Researcher: The surface this nanobody covers spans a helix, strands and loops of its target, a bacterial SnoaL-like domain-containing protein.

The target is: MLKELTERYIKVFGEKDLNSVSLLFDDDFVLEDPIVKRVEGKSKSLEIVKNIFNSCDKLSFSAKNIYMEDDITIIEFVLVLDKQRLEGVDIIKWENEKMKELRAYLDIPKG

The starting nanobody is: QVQLQESGGGTVQPGGSLKLSCSAAPEIAVSRYNMGWFRQAPGQEREFVAGINGLSGKTYYADSVKGRFTISRDNAMNAVYLQMNSVKAEDTAVYYCAAASAYSPVGILEEYDYWGQGTQVTVSS

Modelled complex:
Amino acid sequence: MLKELTERYIKVFGEKDLNSVSLLFDDDFVLEDPIVKRVEGKSKSLEIVKNIFNSCDKLSFSAKNIYMEDDITIIEFVLVLDKQRLEGVDIIKWENEKMKELRAYLDIPKG
Amino acid sequence: QVQLQESGGGTVQPGGSLKLSCSAAPEIAVSRYNMGWFRQAPGQEREFVAGINGLSGKTYYADSVKGRFTISRDNAMNAVYLQMNSVKAEDTAVYYCAAASAYSPVGILEEYDYWGQGTQVTVSS
Repeated sequence: MLKELTERYIKVFGEKDLNSVSLLFDDDFVLEDPIVKRVEGKSKSLEIVKNIFNSCDKLSFSAKNIYMEDDITIIEFVLVLDKQRLEGVDIIKWENEKMKELRAYLDIPKG
Repeated sequence: QVQLQESGGGTVQPGGSLKLSCSAAPEIAVSRYNMGWFRQAPGQEREFVAGINGLSGKTYYADSVKGRFTISRDNAMNAVYLQMNSVKAEDTAVYYCAAASAYSPVGILEEYDYWGQGTQVTVSS
């Protein structure tokens, strides 16, 4: 169940499908990159996603691995924004089949 | 406690070139932030000149400088540069380096939380 929802998130994010991403967010969703920013609220978090989609022409988002524990899923991801390749981990807390929190840990791009 | 420090300003003749540098403190990793150059001429509002999105590395330019200025970054040196070519009298201003969350739009002045003190560029005959 949560693995399938997590796979759906990966798919619709990779398609830059903001509306489908929105359907996965809880109204009180929190988006956090602990080094850079914490964003509270579905509306503000969607603005962040929209800005990521608009920062590139071509986006690829894929999982190397997906791990599950209770109400948490973890994506070991590769994110490609045009020529920029980013790797990291998304830790997603689920509640009532909606994303309640996503904590993103990005590896620093090599210069 | 200087977090962003500009250098390289000075006087240049019209049509000339100048390179500005911005050194960032370690807590502002230029590879993780939107980095931007803004400028302010006397009696004018501060305006966007050029920027780099922290996540994608995509560069953005104001129409007034497109084709003449080039922004770049050096992640190893934690620095951002503005190469100014074919300068014009209207390029005379104080130039500011700034940093914002990489999740914000690059060209929006109000999104920038960290600012340098500025470096003067004067284009004169």

Modeller: All structures and binding effects here are inferred by computation, not measured. Numbering runs sequentially along each chain rather than by an antibody scheme, and every change is in the binder.

Researcher: What does Ser56→Ile + Ser104→Asn do?

Modeller: It gives a far poorer predicted binder than the start, which remains our template, the best design so far. Ser56 in CDR2 hydrogen-bonds to the backbone of target Ser55 and rests against target Leu81, while Ser104 in CDR3 grazes target Asn51. Isoleucine may crowd the first site, but the variant has no reliable pose to check.

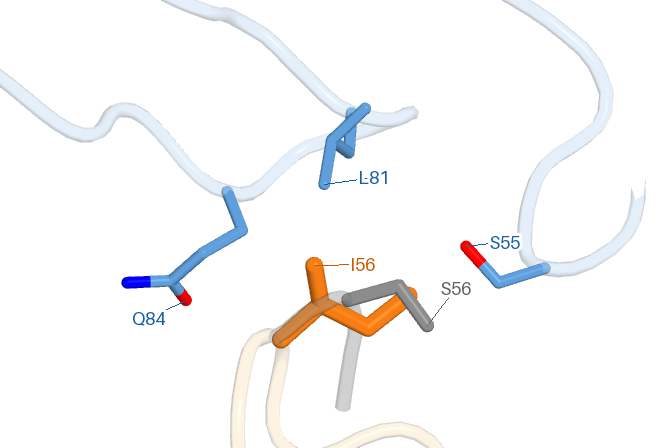
Ser56→Ile is shown near target Ser55, Leu81 and Gln84, with the old side chain gray, the new one orange and the target blue. In every panel, a dashed line is a polar contact in that particular model; only those that persist from model to model count as bonds in the text.

Researcher: And Leu55→Tyr + Tyr103→Glu + Ser104→Glu?

Modeller: That variant is inferior by the score, and its placement is uncertain. In the template, Leu55 touches target Leu86, while Tyr103 hydrogen-bonds to target Asp33 and lies against target Val36, Ile48 and Ile52. Glutamate plausibly suits neither that acid nor its nonpolar neighbors.

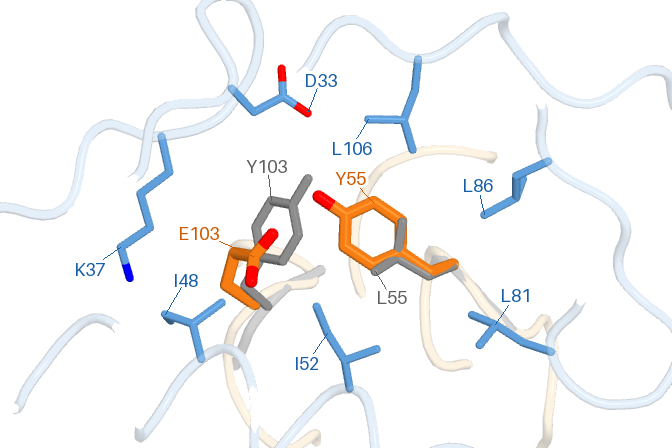
Tyr103→Glu + Leu55→Tyr is laid onto the earlier pose, near target Asp33, Ile52 and Leu86.

Researcher: What about Asn53→Tyr + Gly57→Leu + Ser101→Thr?

Modeller: This is a better predicted binder and becomes the template. In CDR2, Tyr53 settles against target Ser55, which asparagine only brushes, and Leu57 reaches target Gln84 where glycine has no steady contact. Thr101 stays marginal. Binder Leu55 gains target Ile108, and binder Ser56 and Lys58 gain target Cys56, although Arg32 and Ser56 give up some packing. Broader CDR2 coverage may explain the gain, but no change is isolated.

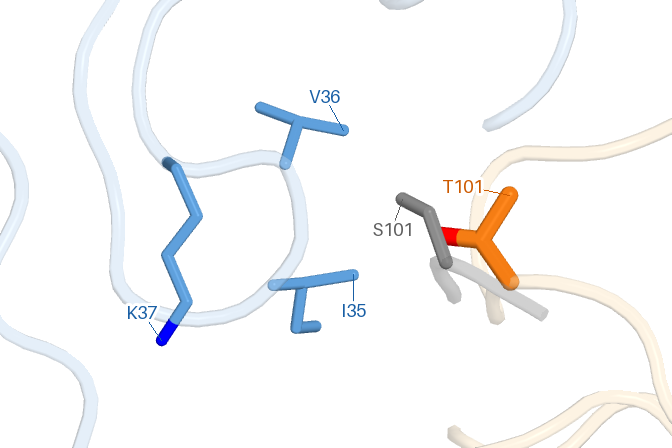
Ser101→Thr is shown beside target Ile35, Val36 and Lys37.

Researcher: How does Leu55→Phe + Tyr103→His + Ser104→Ile fare?

Modeller: It is computed to be strongly unfavorable, with no dependable pose. The template's Leu55 nestles among target Leu81, Leu86 and Ile108, where a rigid ring may fit badly. Histidine may also fall short of the span that lets binder Tyr103 reach both the acid and the nonpolar patch.

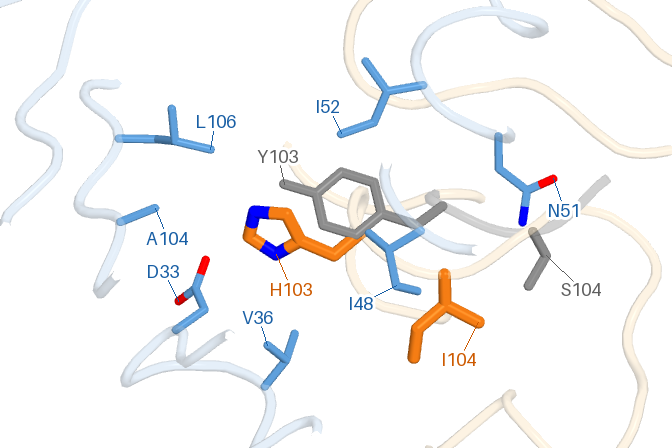
Tyr103→His + Ser104→Ile is shown with target Asp33, Ile48, Asn51 and Ile52.

Researcher: And Lys58→Arg + Tyr103→Leu?

Modeller: The result is a poorer predicted binder. Arg58 keeps lysine's salt bridge to target Asp57 and adds hydrogen bonds to the backbone of target Asn54 and Cys56. Leu103 still touches target Val36, Ile48 and Ile52, but loses target Ile35 and the hydrogen bond to Asp33. Those losses seem to outweigh whatever arginine adds.

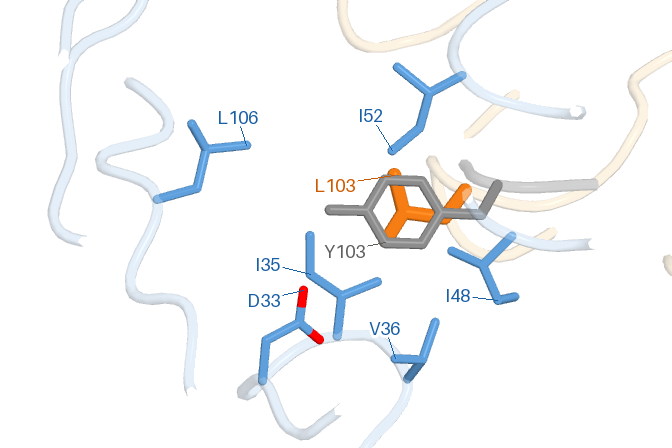
Tyr103→Leu is shown among target Asp33, Ile35, Val36, Ile48 and Ile52.

Researcher: What happens with Arg32→His + Ser56→Thr?

Modeller: By the score, it is far inferior. Arg32 in CDR1 lies along target Ile108 and Lys110, whereas histidine reaches only Ile108. Thr56 preserves the bond to target Ser55, yet binder Leu55 loses target Leu86 and Ile108, and binder Leu57 loses target Gln84, suggesting that CDR2 shifts.

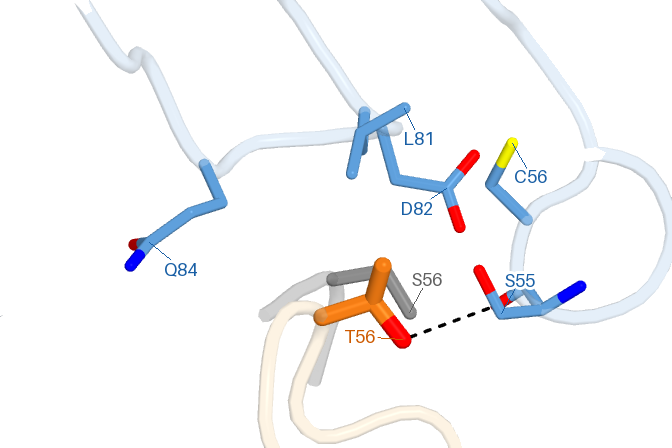
Ser56→Thr is shown near target Ser55, Cys56 and Leu81.

Researcher: And Arg32→Lys + Leu55→Phe + Leu57→Ser?

Modeller: This much poorer predicted binder cannot be placed with confidence. Lysine keeps the charge of Arg32 but not its guanidinium group, phenylalanine reshapes a nonpolar contact, and serine may be too short to reach target Gln84. Any of them could be responsible.

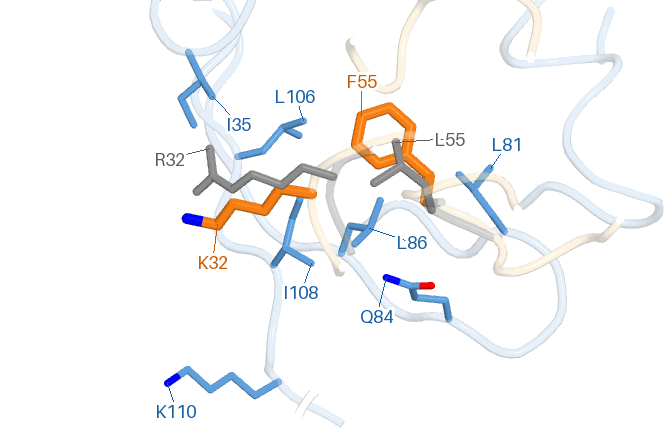
Leu55→Phe + Arg32→Lys is shown with target Leu81, Leu86, Ile108 and Lys110.

Researcher: What does Ala102→Leu do?

Modeller: It is computed to be favorable and joins the template. Both side chains at this CDR3 position touch target Ile35, and binder Leu55 now also reaches target Leu106. Leucine probably covers the nonpolar surface more fully than alanine's methyl group can.

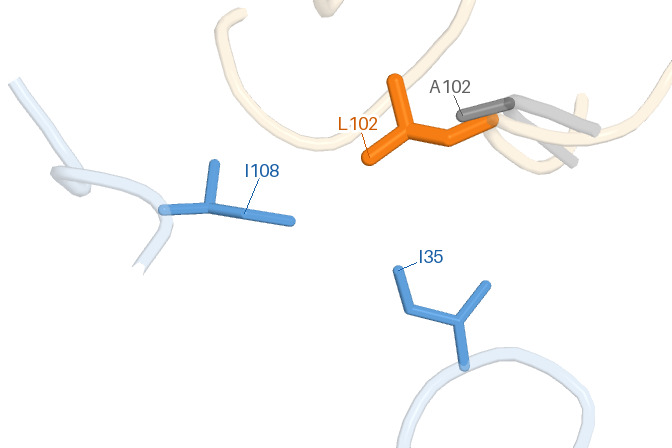
Ala102→Leu is shown beside target Ile35 and Ile108.

Researcher: How about Arg32→Tyr + Leu55→Gly + Ser56→Thr?

Modeller: It is far inferior by the score and lacks a trustworthy pose. The template's Arg32 now hydrogen-bonds to the backbone of target Ile108, which tyrosine may not reproduce. Glycine removes the side chain lying against target Leu81, Leu86, Leu106 and Ile108, while threonine adds a branch near Leu81.

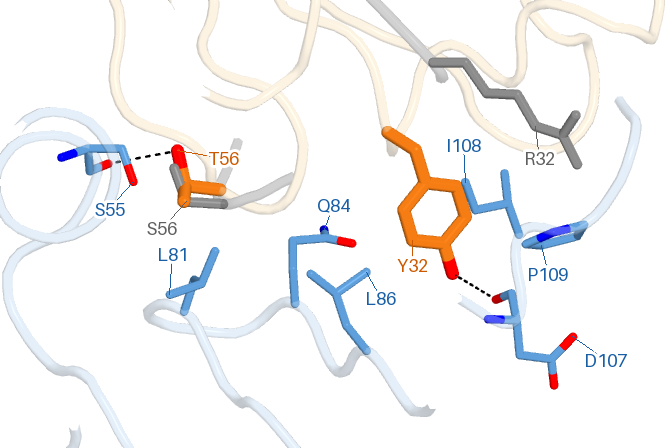
Ser56→Thr + Arg32→Tyr is shown with target Ser55, Leu81 and Ile108.

Researcher: And Leu55→Arg + Tyr103→Trp + Pro105→Glu?

Modeller: Together they are computed to be highly unfavorable, leaving the pose unresolved. Arginine brings charge to a nonpolar patch, tryptophan lacks the hydroxyl suited to target Asp33, and glutamate replaces a rigid proline resting on target Asn51. Each is a plausible cost.

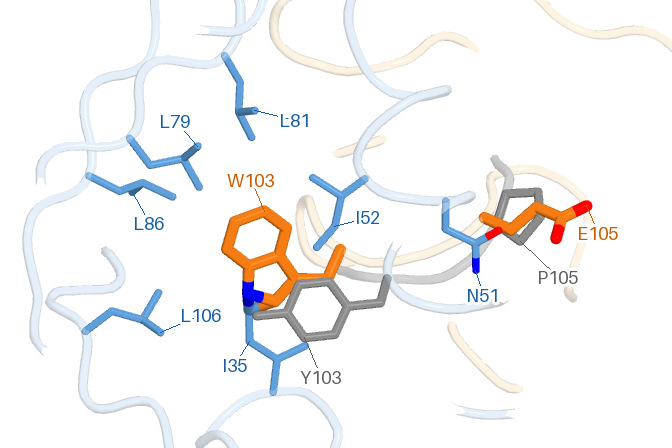
Tyr103→Trp + Pro105→Glu is shown near target Ile35, Asn51 and Ile52.

Researcher: What comes of Leu55→Trp + Ser56→Tyr + Tyr103→Ile?

Modeller: A far poorer predicted binder, with no convincing placement. Adjacent large rings may overfill the space beside target Leu81, and isoleucine's side chain cannot hydrogen-bond to target Asp33 as tyrosine's does.

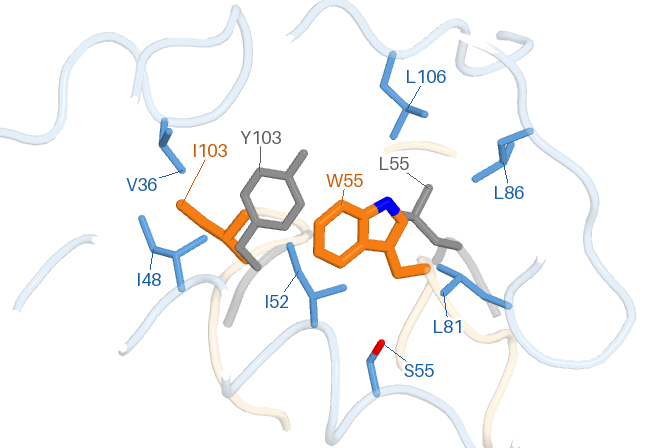
Leu55→Trp + Tyr103→Ile is laid onto the earlier pose, near target Val36, Ile52, Leu81 and Leu86.

Researcher: And Arg32→Pro?

Modeller: This change alone is computed to be strongly unfavorable. Proline merely skims target Ile35 and Ile108, giving up arginine's hydrogen bond to Ile108 and its packing against target Lys110. Neighboring binder Ser31 also loses its bond to the Lys110 backbone. Arginine's reach and hydrogen bonding apparently help hold CDR1 against this loop, and proline may distort CDR1 as well.

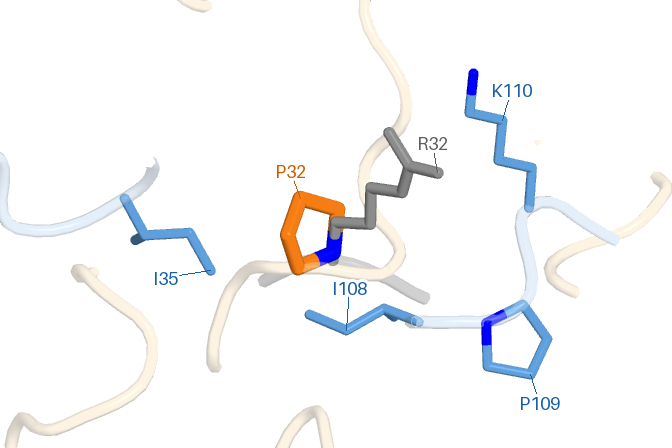
Arg32→Pro is shown with target Ile35, Ile108, Pro109 and Lys110.

Researcher: What about Arg32→Tyr + Tyr53→Thr?

Modeller: The variant is greatly inferior by the score, and no pose is credible. It replaces both the arginine bonded to target Ile108 and the ring against target Ser55. Losing arginine is a reasonable suspect, though the effects cannot be separated.

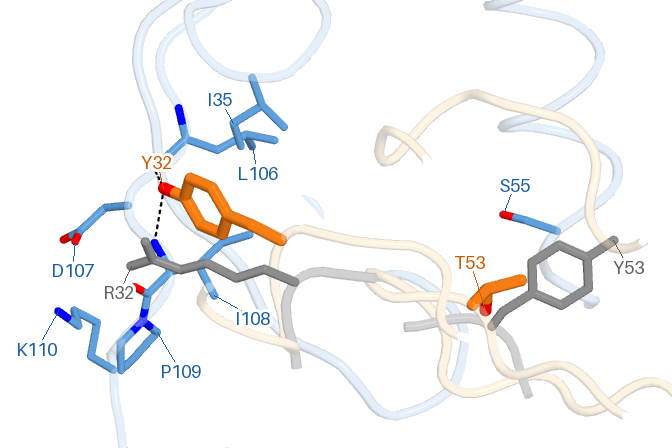
Arg32→Tyr + Tyr53→Thr is shown near target Ser55, Ile108 and Lys110.

Researcher: And Ala100→Gly + Thr101→Ser?

Modeller: This variant is superior by the score and becomes the template. Binder position 100 has no steady target contact before or after, and position 101, restored to serine, grazes target Val36 instead of Ile35. The backbones of binder Gly54 and Leu55 gain hydrogen bonds to target Gln84, while Leu55 loses target Leu86, Leu106 and Ile108. Smaller CDR3 residues may let the loops resettle, but the local contacts do not explain the gain.

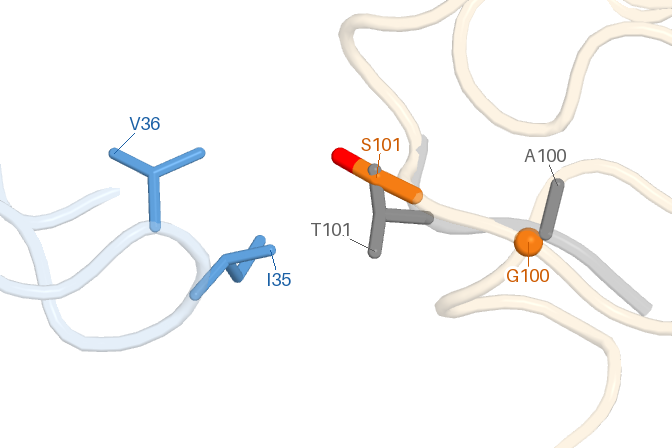
Thr101→Ser + Ala100→Gly is shown beside target Ile35 and Val36.

Researcher: How does Ser31→Ile + Leu102→Trp + Tyr103→Met fare?

Modeller: It is a much poorer predicted binder. Ile31 trades serine's hydrogen bonds to the backbone of target Pro109 and Lys110 for packing against target Ile108. Trp102, replacing a lightly touching leucine, takes over the bond to target Asp33 and the contact with Ile52. Met103 loses those, along with target Ile35 and Val36, and binder Gly54 loses its bond to target Gln84. The new contacts apparently do not compensate.

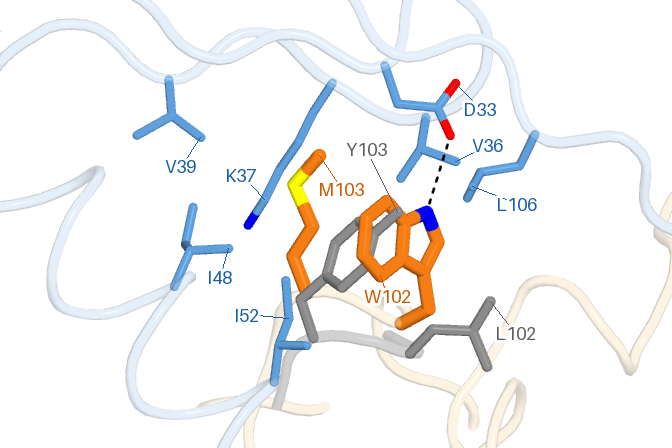
Tyr103→Met + Leu102→Trp is shown among target Asp33, Lys37, Ile48, Ile52 and Leu106.

Researcher: And Arg32→Leu + Lys58→Gly?

Modeller: The pair is computed to be very unfavorable, without a reliable pose. Leucine would relieve the like-charge approach to target Lys110, but cannot supply arginine's hydrogen bond to target Ile108. Glycine forfeits the salt bridge to target Asp57. Both losses may matter.

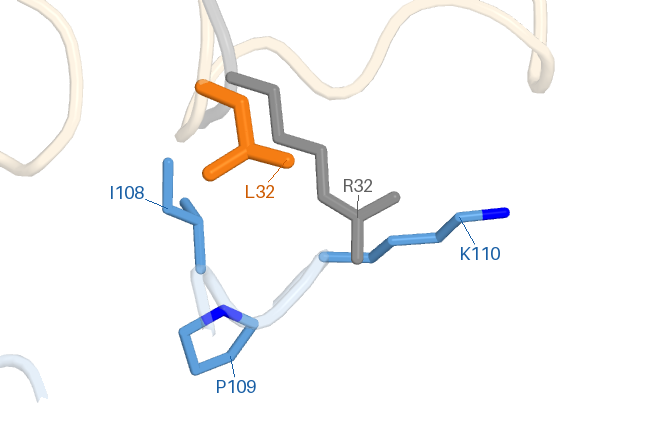
Arg32→Leu is laid onto the earlier pose, beside target Ile108, Pro109 and Lys110.

Researcher: Which design is best overall?

Modeller: The one carrying Asn53→Tyr + Gly57→Leu + Ala100→Gly + Ala102→Leu. It is a far better predicted binder than the start, with moderate confidence in its modelled interface.

Its sequence is: QVQLQESGGGTVQPGGSLKLSCSAAPEIAVSRYNMGWFRQAPGQEREFVAGIYGLSLKTYYADSVKGRFTISRDNAMNAVYLQMNSVKAEDTAVYYCAAGSLYSPVGILEEYDYWGQGTQVTVSS

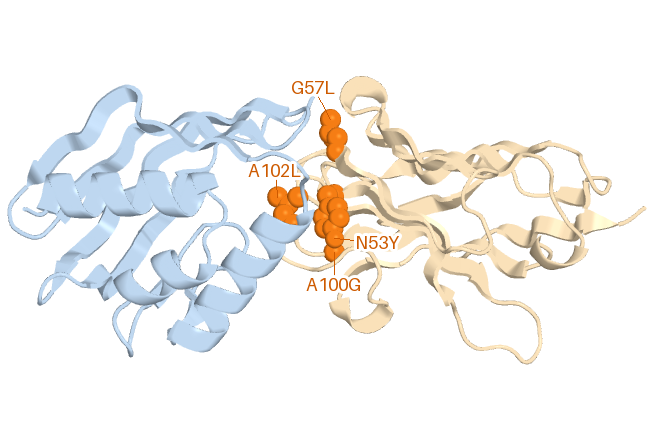
The final complex shows the target in pale blue and the binder in pale orange, with side chains that differ from the start as orange spheres.

Researcher: What does this target want from a binder?

Modeller: The predictions favor tyrosine at binder position 103, offering a hydroxyl to target Asp33 and a ring to the surrounding nonpolar patch. In CDR1 they favor a small hydroxyl at 31 and arginine's long hydrogen-bonding side chain at 32, engaging the target backbone from Ile108 to Lys110. In CDR2 they favor leucine at 55 against target Leu81, a compact serine at 56, and a positive charge at 58 facing target Asp57.

The computed gains come from around those anchors: leucine at 102, larger side chains at 53 and 57, and small ones at 100 and 101, although only the first is isolated. The predictions argue against replacing Arg32 or Tyr103, putting rings, charge or glycine at 55, or enlarging Ser56. Apart from Arg32→Pro, those cautions rest on combined changes.